Mutating an antibody Fv against a Streptomyces DUF3060 protein

The target, a DUF3060 domain-containing protein from Streptomyces tanashiensis: MAVDASRLTHTCAAADSVKVTAESAKVTLLGACASVVVEGLNNRLWVTATKVLEFTLFSEDNVAFCRSFPDDVTVMGLRNLPIACRER

The starting antibody Fv: VH: QVQLVESGGGVVRPGRSLRLSCAASGFTFSNSRMNWVRQAPGKGLEWVAYINFRGTRIYYRDSVKGRFTISRDDSKNTLYLQMNSLRTEDTAVYYCARDEPTKDSSGNYYYNIGVWGLGTTVTVSS VL: DIVMTQSPLSLSVTPGEPASISCRSSQSVLLYNVVNYLDWYLQKPGHSPQLLIYLVSNRASGVPDRFSGSGSGTEYTLKISRVEAEDVGVYYCMQSLKYPYTFGQGTKLEIK

Backbone model:
Amino acid sequence: MAVDASRLTHTCAAADSVKVTAESAKVTLLGACASVVVEGLNNRLWVTATKVLEFTLFSEDNVAFCRSFPDDVTVMGLRNLPIACRER
Amino acid sequence: QVQLVESGGGVVRPGRSLRLSCAASGFTFSNSRMNWVRQAPGKGLEWVAYINFRGTRIYYRDSVKGRFTISRDDSKNTLYLQMNSLRTEDTAVYYCARDEPTKDSSGNYYYNIGVWGLGTTVTVSS
Amino acid sequence: DIVMTQSPLSLSVTPGEPASISCRSSQSVLLYNVVNYLDWYLQKPGHSPQLLIYLVSNRASGVPDRFSGSGSGTEYTLKISRVEAEDVGVYYCMQSLKYPYTFGQGTKLEIK
């Protein structure tokens, strides 16, 4: 999903897989997703719950704020930052 | 073995152009984010330009913006810097440099300028 | 632009003794109170620069454990616990938080 500098809110069903390809978007994900994959540039994400959180090799300058810990977090790419997405 | 080799430097008068090339080997160039960094004689390091591996993101330092163009040809494993309207202050050794993956204790990958070429010398003088 | 200021600019050290190099940034390079985008490079005489320390305190591959880094926000330090002859060269700090990336002026380390 490619979105200009805008706000997007999506409520996940348990099987939902979300791919963020936008640039400079603010994305709020409600509910519990199966996966959240970030490939875009300079996005800010607020993620309520997901099993998988991934920043791909192509992603740059994205930040995700988690309200609960994903089962798996993979951080690739340039200057991508998961906040409160892992136990210490 | 990972290697970056620059070429295309030389001595030119102000206002002329040069095109630098950086030949990459020993890794998959198309999966690399690339930078140019220069060093004037007897001076410190100065970052010049960045290109991501899709060319969708390109940045320049202000003093070269509009005069220099960074580009890549992934089929030739080559990074380029086209330098137009050269000035005496552009005199430097020019390094191409690759962002290299590093991993923290939590398993996150970070990318830092980690592989540097041998450098090619550009001299702009009247 | 974020200005990086190193101190001292030159350092002469007896082998086996410690060395310390400071780097100050004109703005914080700490993002969201989580990651400090501050790296250290070494340029040995006649060579290209090499990554020494990334993200304040992480040693690059092959870097001896006598090298350590610390700091946060606007003030950072590189320490060498016991200087060896192979450590001679110019040390640079660099911020990678914002473009343009910027280096300190360099600190030349020599053996006494």
């Amino acid at each position: 999903m490619a979105v200009d500098a805008s706000r997007l809110t999506h409520t996940c069903a348990a099987a939902d897989s979300v791919k963020v390809t936008a640039e400079s978007a603010k994305v709020t994900l409600l509910g519990a997703c199966a996966s959240v994959v970030v490939e875009g540039l300079n996005n800010r994400l607020w993620v309520t719950a997901t099993k998988v959180l991934e920043f791909t090799l192509f992603s740059e300058d994205n930040v995700a704020f988690c309200r609960s810990f994903p089962d798996d977090v993979t951080v690739m790419g340039l200057r991508n930052l998961p906040i409160a997405c892992r136990e210490r | 073995q990972v290697q970056l080799v620059e070429s295309g430097g030389g001595v030119v008068r102000p206002g002329r152009s040069l095109r630098l090339s950086c030949a990459a080997s020993g890794f998959t160039f198309s999966n690399s984010r690339m930078n140019w960094v220069r060093q004037a004689p007897g001076k410190g390091l100065e970052w010049v330009a960045y290109i991501n591996f899709r060319g969708t993101r390109i940045y320049y330092r202000d003093s070269v913006k509009g005069r220099f163009t960074i580009s890549r040809d992934d089929s030739k494993n080559t990074l380029y810097l086209q330098m137009n309207s050269l000035r005496t202050e552009d005199t430097a050794v020019y390094y191409c440099a690759r962002d290299e993956p590093t991993k923290d204790s939590s398993g996150n990958y970070y990318y830092n300028i980690g592989v540097w070429g041998l450098g090619t010398t550009v001299t702009v003088s009247s | 632009d974020i200005v990086m200021t190193q101190s001292p600019l030159s350092l002469s050290v007896t082998p086996g003794e410690p060395a310390s190099i400071s780097c100050r940034s004109s703005q914080s390079v700490l993002l969201y109170n989580v990651v400090n985008y501050l790296d250290w490079y070494l340029q040995k005489p006649g060579h290209s620069p090499q990554l020494l320390i990334y993200l304040v305190s992480n040693r690059a591959s092959g870097v001896p454990d006598r090298f350590s880094g610390s700091g946060s926000g606007t003030e950072y330090t590189l320490k060498i616990s016991r200087v060896e002859a192979e450590d001679v060269g110019v040390y640079y700090c660099m911020q990678s938080l914002k473009y343009p990336y910027t280096f300190g002026q360099g600190t030349k380390l020599e053996i006494k």

Numbering is sequential along each chain and follows no antibody scheme. Binder residues are marked heavy or light, and all others belong to the target.

The site combines target loops and strands. Heavy CDR-H1 and CDR-H2 meet the loop from Leu57 to Asp61, which is hydrophobic at one end and acidic at the other. CDR-H3 lies along Val75 to Leu78, while the light chain covers Arg79 and a nonpolar patch of Val63, Phe65, Leu81 and Ile83.

All structures here are predicted, and the binding outcomes are computed from their interfaces, not measured. Each trial mutates the best design so far, called the reference, and is compared with it.

Problem: What does heavy G107K do to the starting design?

Solution: Computed binding goes up, and the mutation enters the reference. The CDR-H3 glycine only grazes Arg86, whereas the lysine rests against Thr74 and makes a backbone-to-backbone hydrogen bond with Val75. The gain probably comes from seating the loop more closely along this target strand.

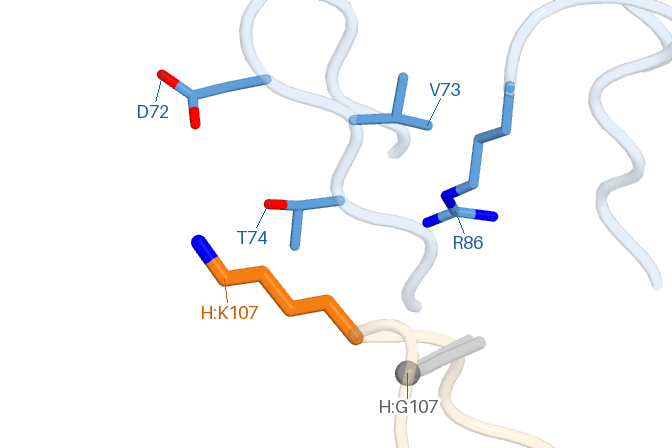
Heavy G107K near target Asp72, Val73, Thr74 and Arg86, with the old side chain gray, the new one orange and target residues blue. Dashes in these pictures mark polar contacts in a single prediction; some don't hold up in repeat predictions, and the text doesn't count them.

Problem: How does light L31V/Y99G fare?

Solution: It ranks far lower and is dropped. Light Val31 still touches Leu81, as the leucine does, but light Gly99 gives up the tyrosine's packing against Arg79. Contacts shift elsewhere too, with heavy Arg33 losing its hydrogen bond to the Ser59 backbone. Removing the ring is a plausible cause, though the trial does not separate the mutations.

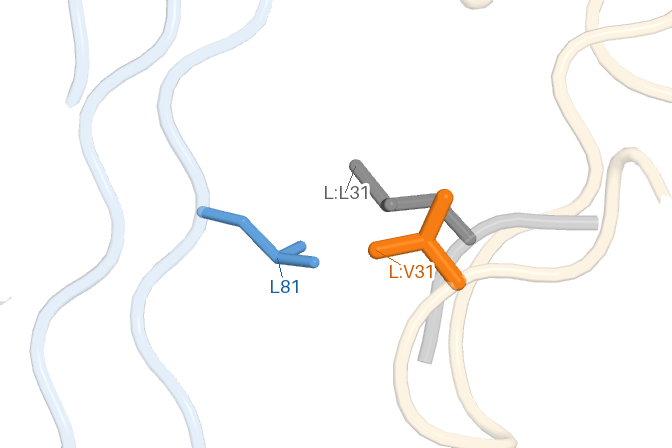
Light L31V beside target Leu81.

Problem: What follows from pairing heavy Y50V with light Y99D?

Solution: The pair is predicted to be deleterious, so the reference stands. Light Asp99 replaces packing on Arg79 with a salt bridge. Heavy Val50, however, loses the tyrosine's hydrogen bond to Glu60 and its contact with Leu78, and heavy Arg33 lets go of the Leu57 and Ser59 backbone. The new charge pair apparently cannot make up for these losses.

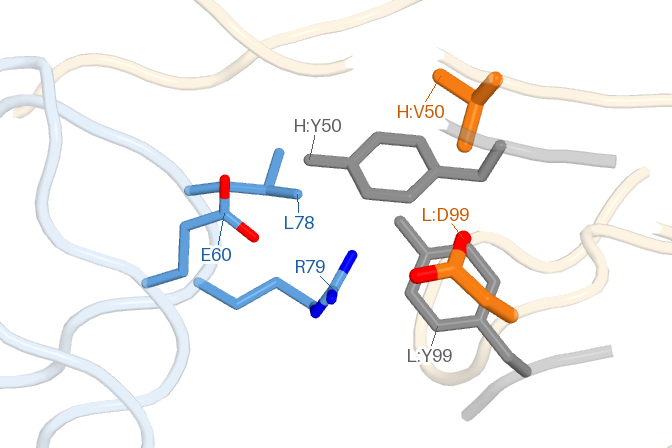
Heavy Y50V and light Y99D with target Glu60, Leu78 and Arg79.

Problem: Where does heavy K107G/Y111Q rank?

Solution: Lower than the reference, which stays. Restoring the glycine removes the Thr74 contact and the backbone bond to Val75, undoing the earlier gain. Heavy Gln111 reaches only Leu78, where the tyrosine also covers Leu57 and Gly77. The reversion alone could explain the decline, so the glutamine's cost is uncertain.

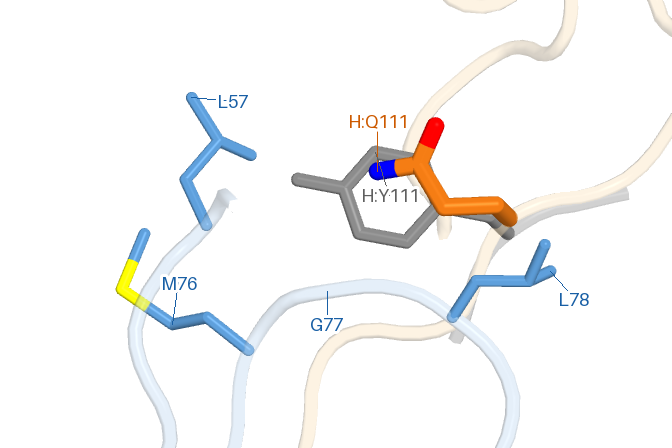
Heavy Y111Q among target Leu57, Met76, Gly77 and Leu78.

Problem: What is the effect of heavy N52M/F53Y in CDR-H2?

Solution: Computed binding goes down, and neither mutation is kept. Heavy Met52 lies against Phe58 and Glu60, where the asparagine merely brushes Glu60, and heavy Tyr53 retains the phenylalanine's contacts with Leu57 and Phe58. Yet heavy Asn31 leaves Leu57, and heavy Arg33 loses its bond to the Ser59 backbone. The added bulk may displace these neighbours.

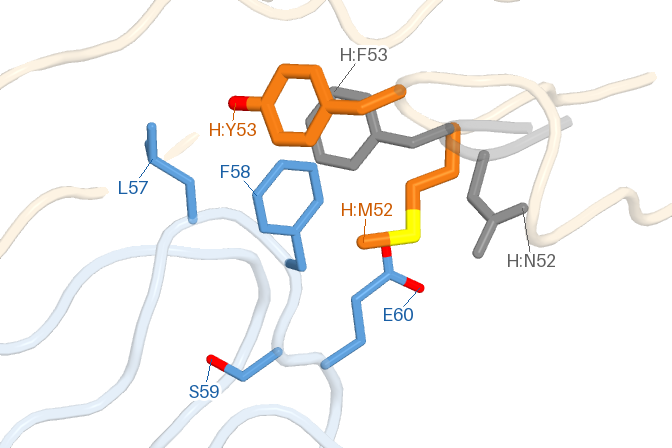
Heavy N52M/F53Y against target Leu57 through Glu60.

Problem: How does heavy N108Y with light S96P compare?

Solution: This design ranks higher and becomes the reference. Heavy Asn108 touches Val75 and hydrogen bonds to Arg86, while the tyrosine spreads across Val73, Val75, Pro82 and Arg86, a surface suited to a broad ring. Light position 96 hardly meets Arg79 as either serine or proline, and light Val34 gains contact with Ile83. Extra packing or a reshaped CDR-L3 could be responsible.

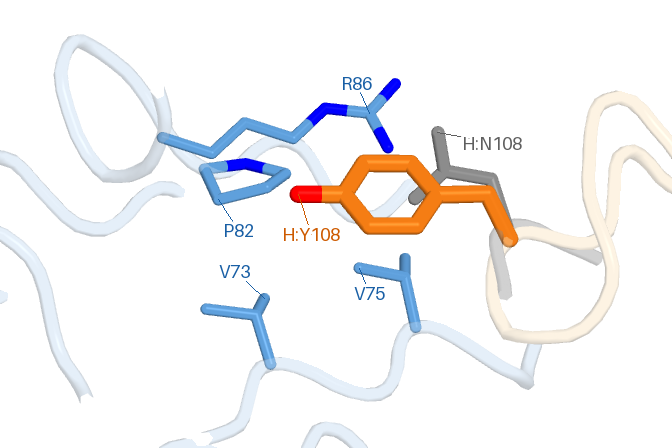
Heavy N108Y with target Val73, Val75, Pro82 and Arg86.

Problem: What happens with heavy S106Y?

Solution: It is predicted to be neutral and is not adopted. The serine has no lasting contact with the target. With tyrosine there, the CDR-H3 backbone hydrogen bonds to Arg86, but light Tyr101 stops packing against Arg79. These changes may offset each other, and the new ring finds no steady surface to cover.

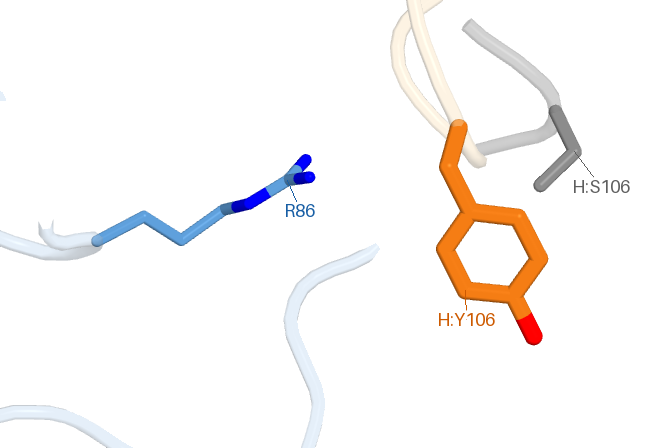
Heavy S106Y near target Arg86.

Problem: What comes of heavy Y108G/Y111F?

Solution: Computed binding falls, leaving the reference in place. Heavy Gly108 abandons Val73, Val75 and Pro82 and only skims Arg86, while heavy Phe111 preserves the tyrosine's contacts with Leu57 and Gly77. Lost packing or glycine's greater flexibility may be to blame, although the missing hydroxyl at heavy position 111 could also matter.

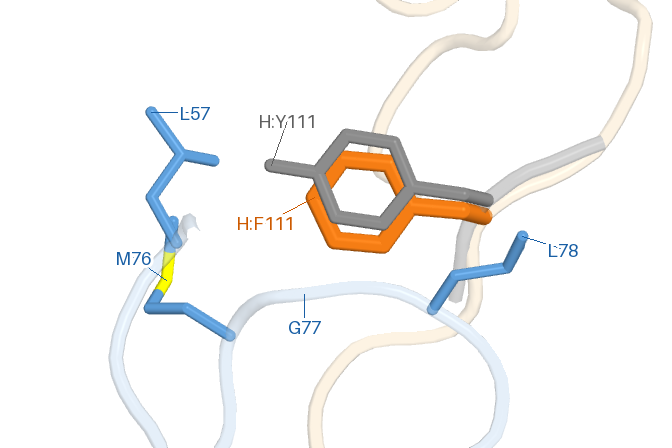
Heavy Y111F beside target Leu57, Met76, Gly77 and Leu78.

Problem: How does the design respond to heavy Y108N/Y109P?

Solution: It ranks lower, and the pair is discarded. Of the tyrosine's contacts, heavy Asn108 keeps only Val75. Heavy Pro109 loses the backbone bond to Val75 and the packing on Met76, and heavy Lys107 loses its own Val75 bond and the salt bridge it has by now formed with Asp72. Proline lacks an amide hydrogen and constrains the backbone, so it likely disrupts pairing with the strand.

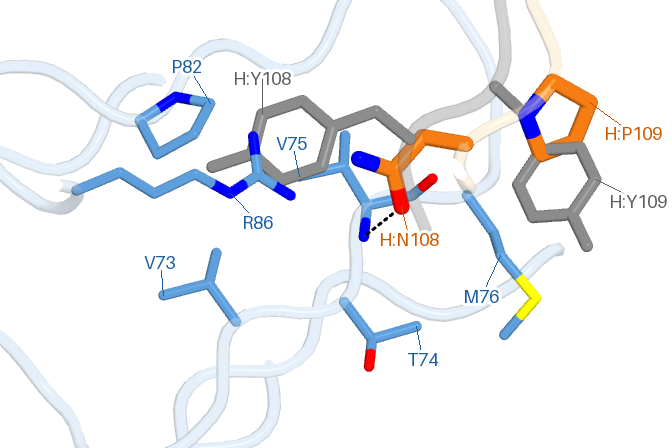
Heavy Y108N/Y109P along target Val73 through Met76, with Pro82 and Arg86.

Problem: What does heavy K107N do together with light Y32G?

Solution: Computed binding drops sharply, and neither is retained. Heavy Asn107 keeps the Val75 backbone bond and touches Thr74 but forfeits the Asp72 salt bridge. Light Tyr32 hydrogen bonds to Arg44 and covers Val63, Phe65, Leu81 and Ile83, whereas glycine scarcely reaches Leu81 and Ile83. Uncovering this nonpolar patch is probably the larger cost.

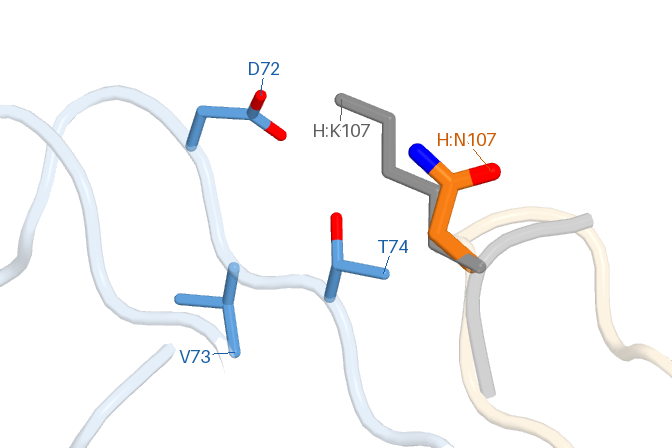
Heavy K107N next to target Asp72, Val73 and Thr74.

Problem: How does light Y32K/Y37N turn out?

Solution: It ranks far below the reference and is set aside. The variant cannot be placed reliably on the target, so its contacts are unknown. It removes the CDR-L1 rings that cover the nonpolar patch and Arg79, and a lysine would plausibly be unwelcome on that patch, close to the positive Arg44.

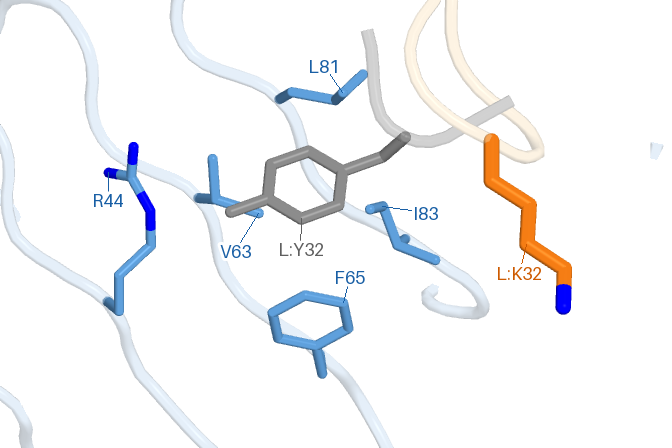
Light Y32K, laid onto the reference pose, with target Arg44, Val63, Phe65, Leu81 and Ile83.

Problem: What is predicted for heavy R33A/K107Q?

Solution: A strongly deleterious effect is predicted, so the reference holds. Heavy Arg33 hydrogen bonds to the Leu57 and Ser59 backbone, forms a salt bridge with Glu60 and leans on Leu78. Alanine does none of this. Heavy Gln107 loses the links to Asp72 and Val75 and just grazes Arg86. Separate parts of the interface suffer at once, and both may contribute.

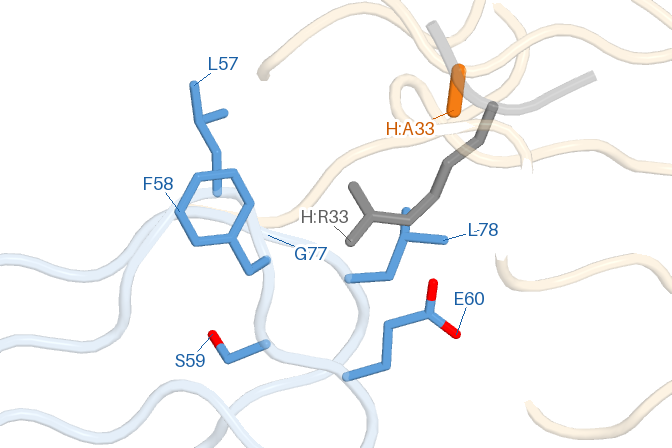
Heavy R33A facing target Leu57 through Glu60, Gly77 and Leu78.

Problem: Which way does heavy R57F move the design?

Solution: Computed binding goes down, and the arginine stays. Phenylalanine still contacts Leu41 and Glu60 and removes a positive charge near Arg79, but it cannot form the salt bridges to Glu60 and Asp61. Some light-chain packing on Leu81 and Ile83 also disappears. Pairing with the acidic loop seems worth more than relieving the nearby repulsion.

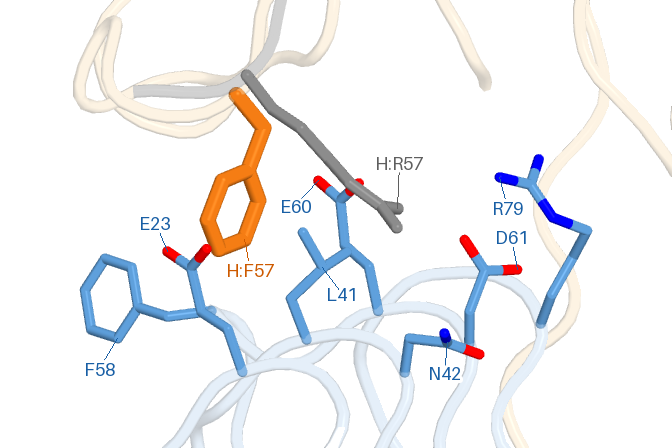
Heavy R57F amid target residues including Leu41, Glu60, Asp61 and Arg79.

Problem: What results from heavy F53I/N112H?

Solution: The pair is predicted to be beneficial, and both mutations join the reference. Heavy Ile53 sits on Leu57 and Phe58 just as the phenylalanine does, and heavy position 112 makes no stable target contact before or after. Light Val35 and light Tyr101 even lose packing on Leu81 and Arg79, respectively. The contacts do not explain this gain.

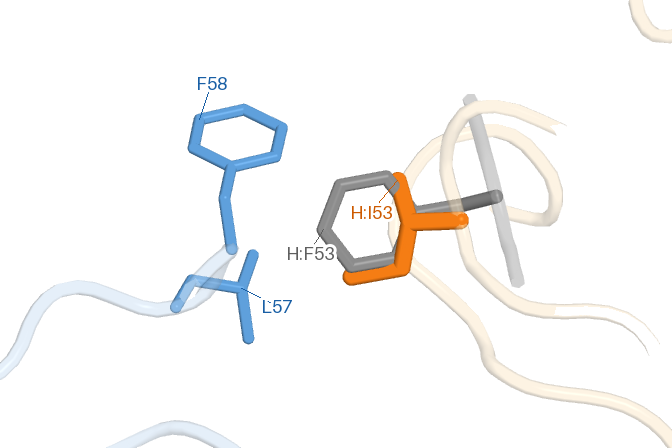
Heavy F53I against target Leu57 and Phe58.

Problem: How does heavy Y50W fare alongside light Y101F?

Solution: The variant ranks much lower and is rejected. Heavy Trp50 still meets Leu78 but loses the hydrogen bond to Glu60. Light Phe101 rests against Arg79 instead of hydrogen bonding to it, and heavy Tyr111 slips off Leu57 and Met76. Both mutated positions remain aromatic, which points to the missing hydroxyls or to tryptophan's size.

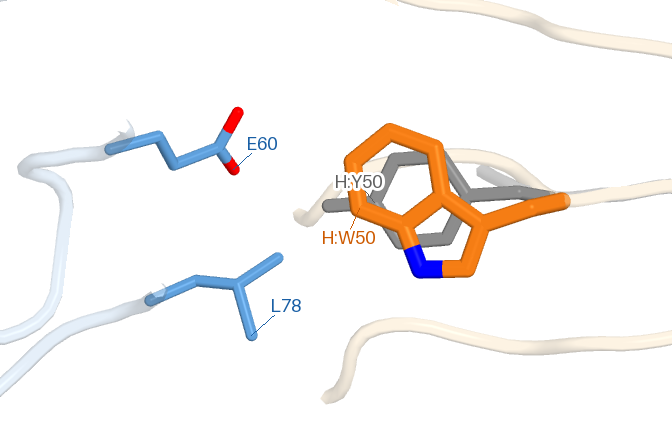
Heavy Y50W with target Glu60 and Leu78.

Problem: What does heavy R33K/Y109R bring?

Solution: Computed binding goes down steeply, and the reference is unchanged. Heavy Arg109 maintains the Val75 backbone bond and the Met76 contact. Heavy Lys33 still bonds to the Leu57 backbone but loses the Glu60 salt bridge and the bonds that arginine now makes to the Phe58 and Ser59 backbone. This suggests that charge alone cannot replace arginine's branched set of hydrogen bond donors, though the other mutation may share the cost.

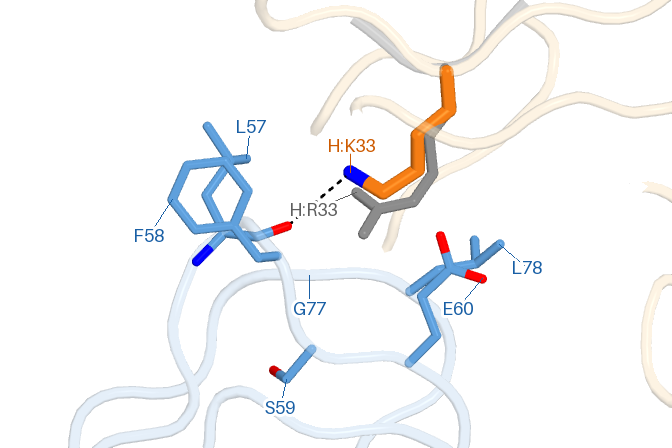
Heavy R33K near target Leu57 through Glu60, Gly77 and Leu78.

Problem: What does heavy Y108N do on its own?

Solution: It ranks about level, and the tyrosine is retained. Asparagine trades broad packing on Val73, Val75, Pro82 and Arg86 for a hydrogen bond to Arg86, while heavy Tyr111 loses Leu57 and Met76. Either arrangement seems adequate here. That cautions against crediting the earlier gain to heavy N108Y alone, and it makes proline the likelier culprit in heavy Y108N/Y109P.

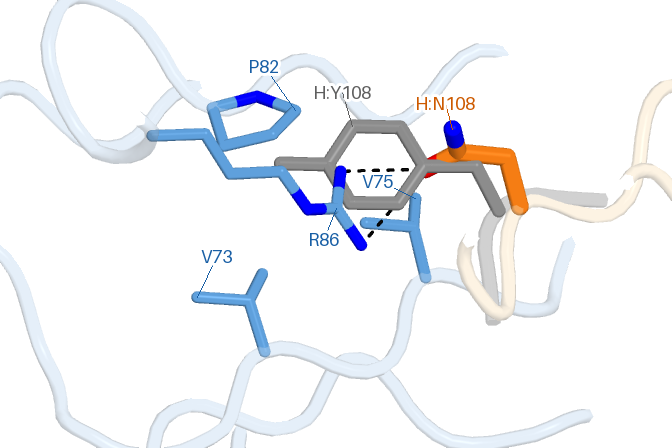
Heavy Y108N beside target Val73, Val75, Pro82 and Arg86.

Problem: Where does heavy Y109M with light Y101Q land?

Solution: Computed binding is essentially unchanged, and neither mutation is carried forward. Heavy Met109 keeps the Val75 backbone bond and the packing on Met76, which evidently need no ring. Light Gln101 loses the hydrogen bond to Arg79, and some CDR-H3 packing lapses. That bond may therefore be dispensable, hinting that heavy Y50W matters more than light Y101F in their shared trial.

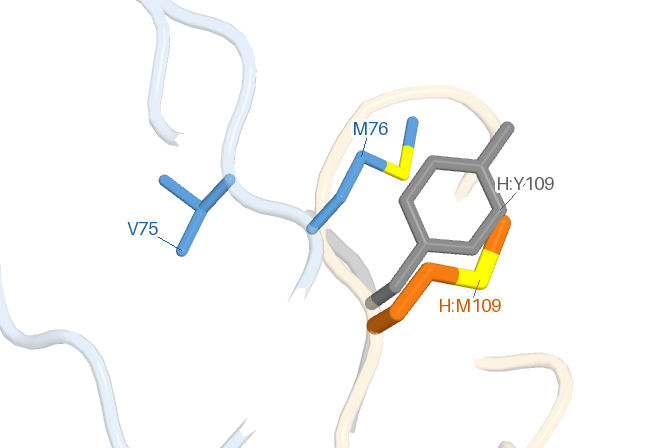
Heavy Y109M with target Val75 and Met76.

The best design carries heavy F53I/G107K/N108Y/N112H and light S96P. It ranks far higher than the start, and its interface is predicted with confidence.

Its sequence: VH: QVQLVESGGGVVRPGRSLRLSCAASGFTFSNSRMNWVRQAPGKGLEWVAYINIRGTRIYYRDSVKGRFTISRDDSKNTLYLQMNSLRTEDTAVYYCARDEPTKDSSKYYYYHIGVWGLGTTVTVSS VL: DIVMTQSPLSLSVTPGEPASISCRSSQSVLLYNVVNYLDWYLQKPGHSPQLLIYLVSNRASGVPDRFSGSGSGTEYTLKISRVEAEDVGVYYCMQPLKYPYTFGQGTKLEIK

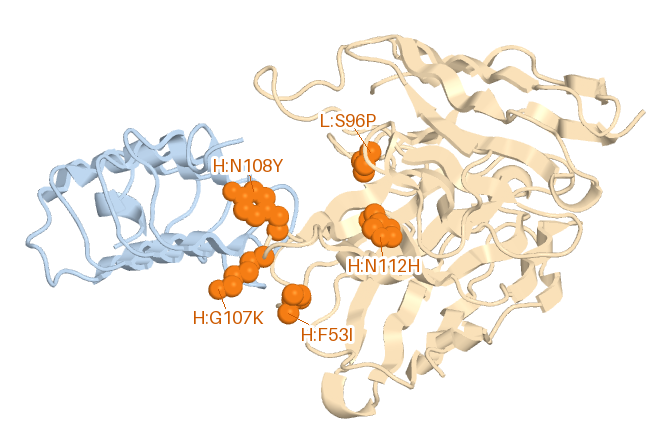
The whole final complex, with the target pale blue, the binder pale orange and side chains that differ from the start as orange spheres.

At the target's Leu57 to Asp61 loop, the predictions favor hydrogen bond donors and positive charge: heavy Arg33 for the backbone and Glu60, heavy Tyr50 for Glu60, and heavy Arg57 for Glu60 and Asp61. A hydrophobic residue such as heavy Ile53 covers Leu57 and Phe58. Along the Val75 strand they favor backbone pairing, with lysine at heavy position 107 also reaching Asp72. Its neighbours have more freedom, with tyrosine or asparagine tolerated at heavy 108 and tyrosine or methionine at heavy 109. On the other side, they favor light Tyr32 over the nonpolar patch and light Tyr37 and light Tyr99 against Arg79.

The predictions disfavor shrinking those light-chain rings, replacing heavy Arg33 or heavy Tyr50 even with similar residues, removing the charge of heavy Arg57, adding bulk at heavy 52 and 53 together, and putting proline at heavy 109. Most of these warnings come from paired mutations, so the most direct evidence for predicted binding is for lysine over glycine at heavy 107 and arginine over phenylalanine at heavy 57.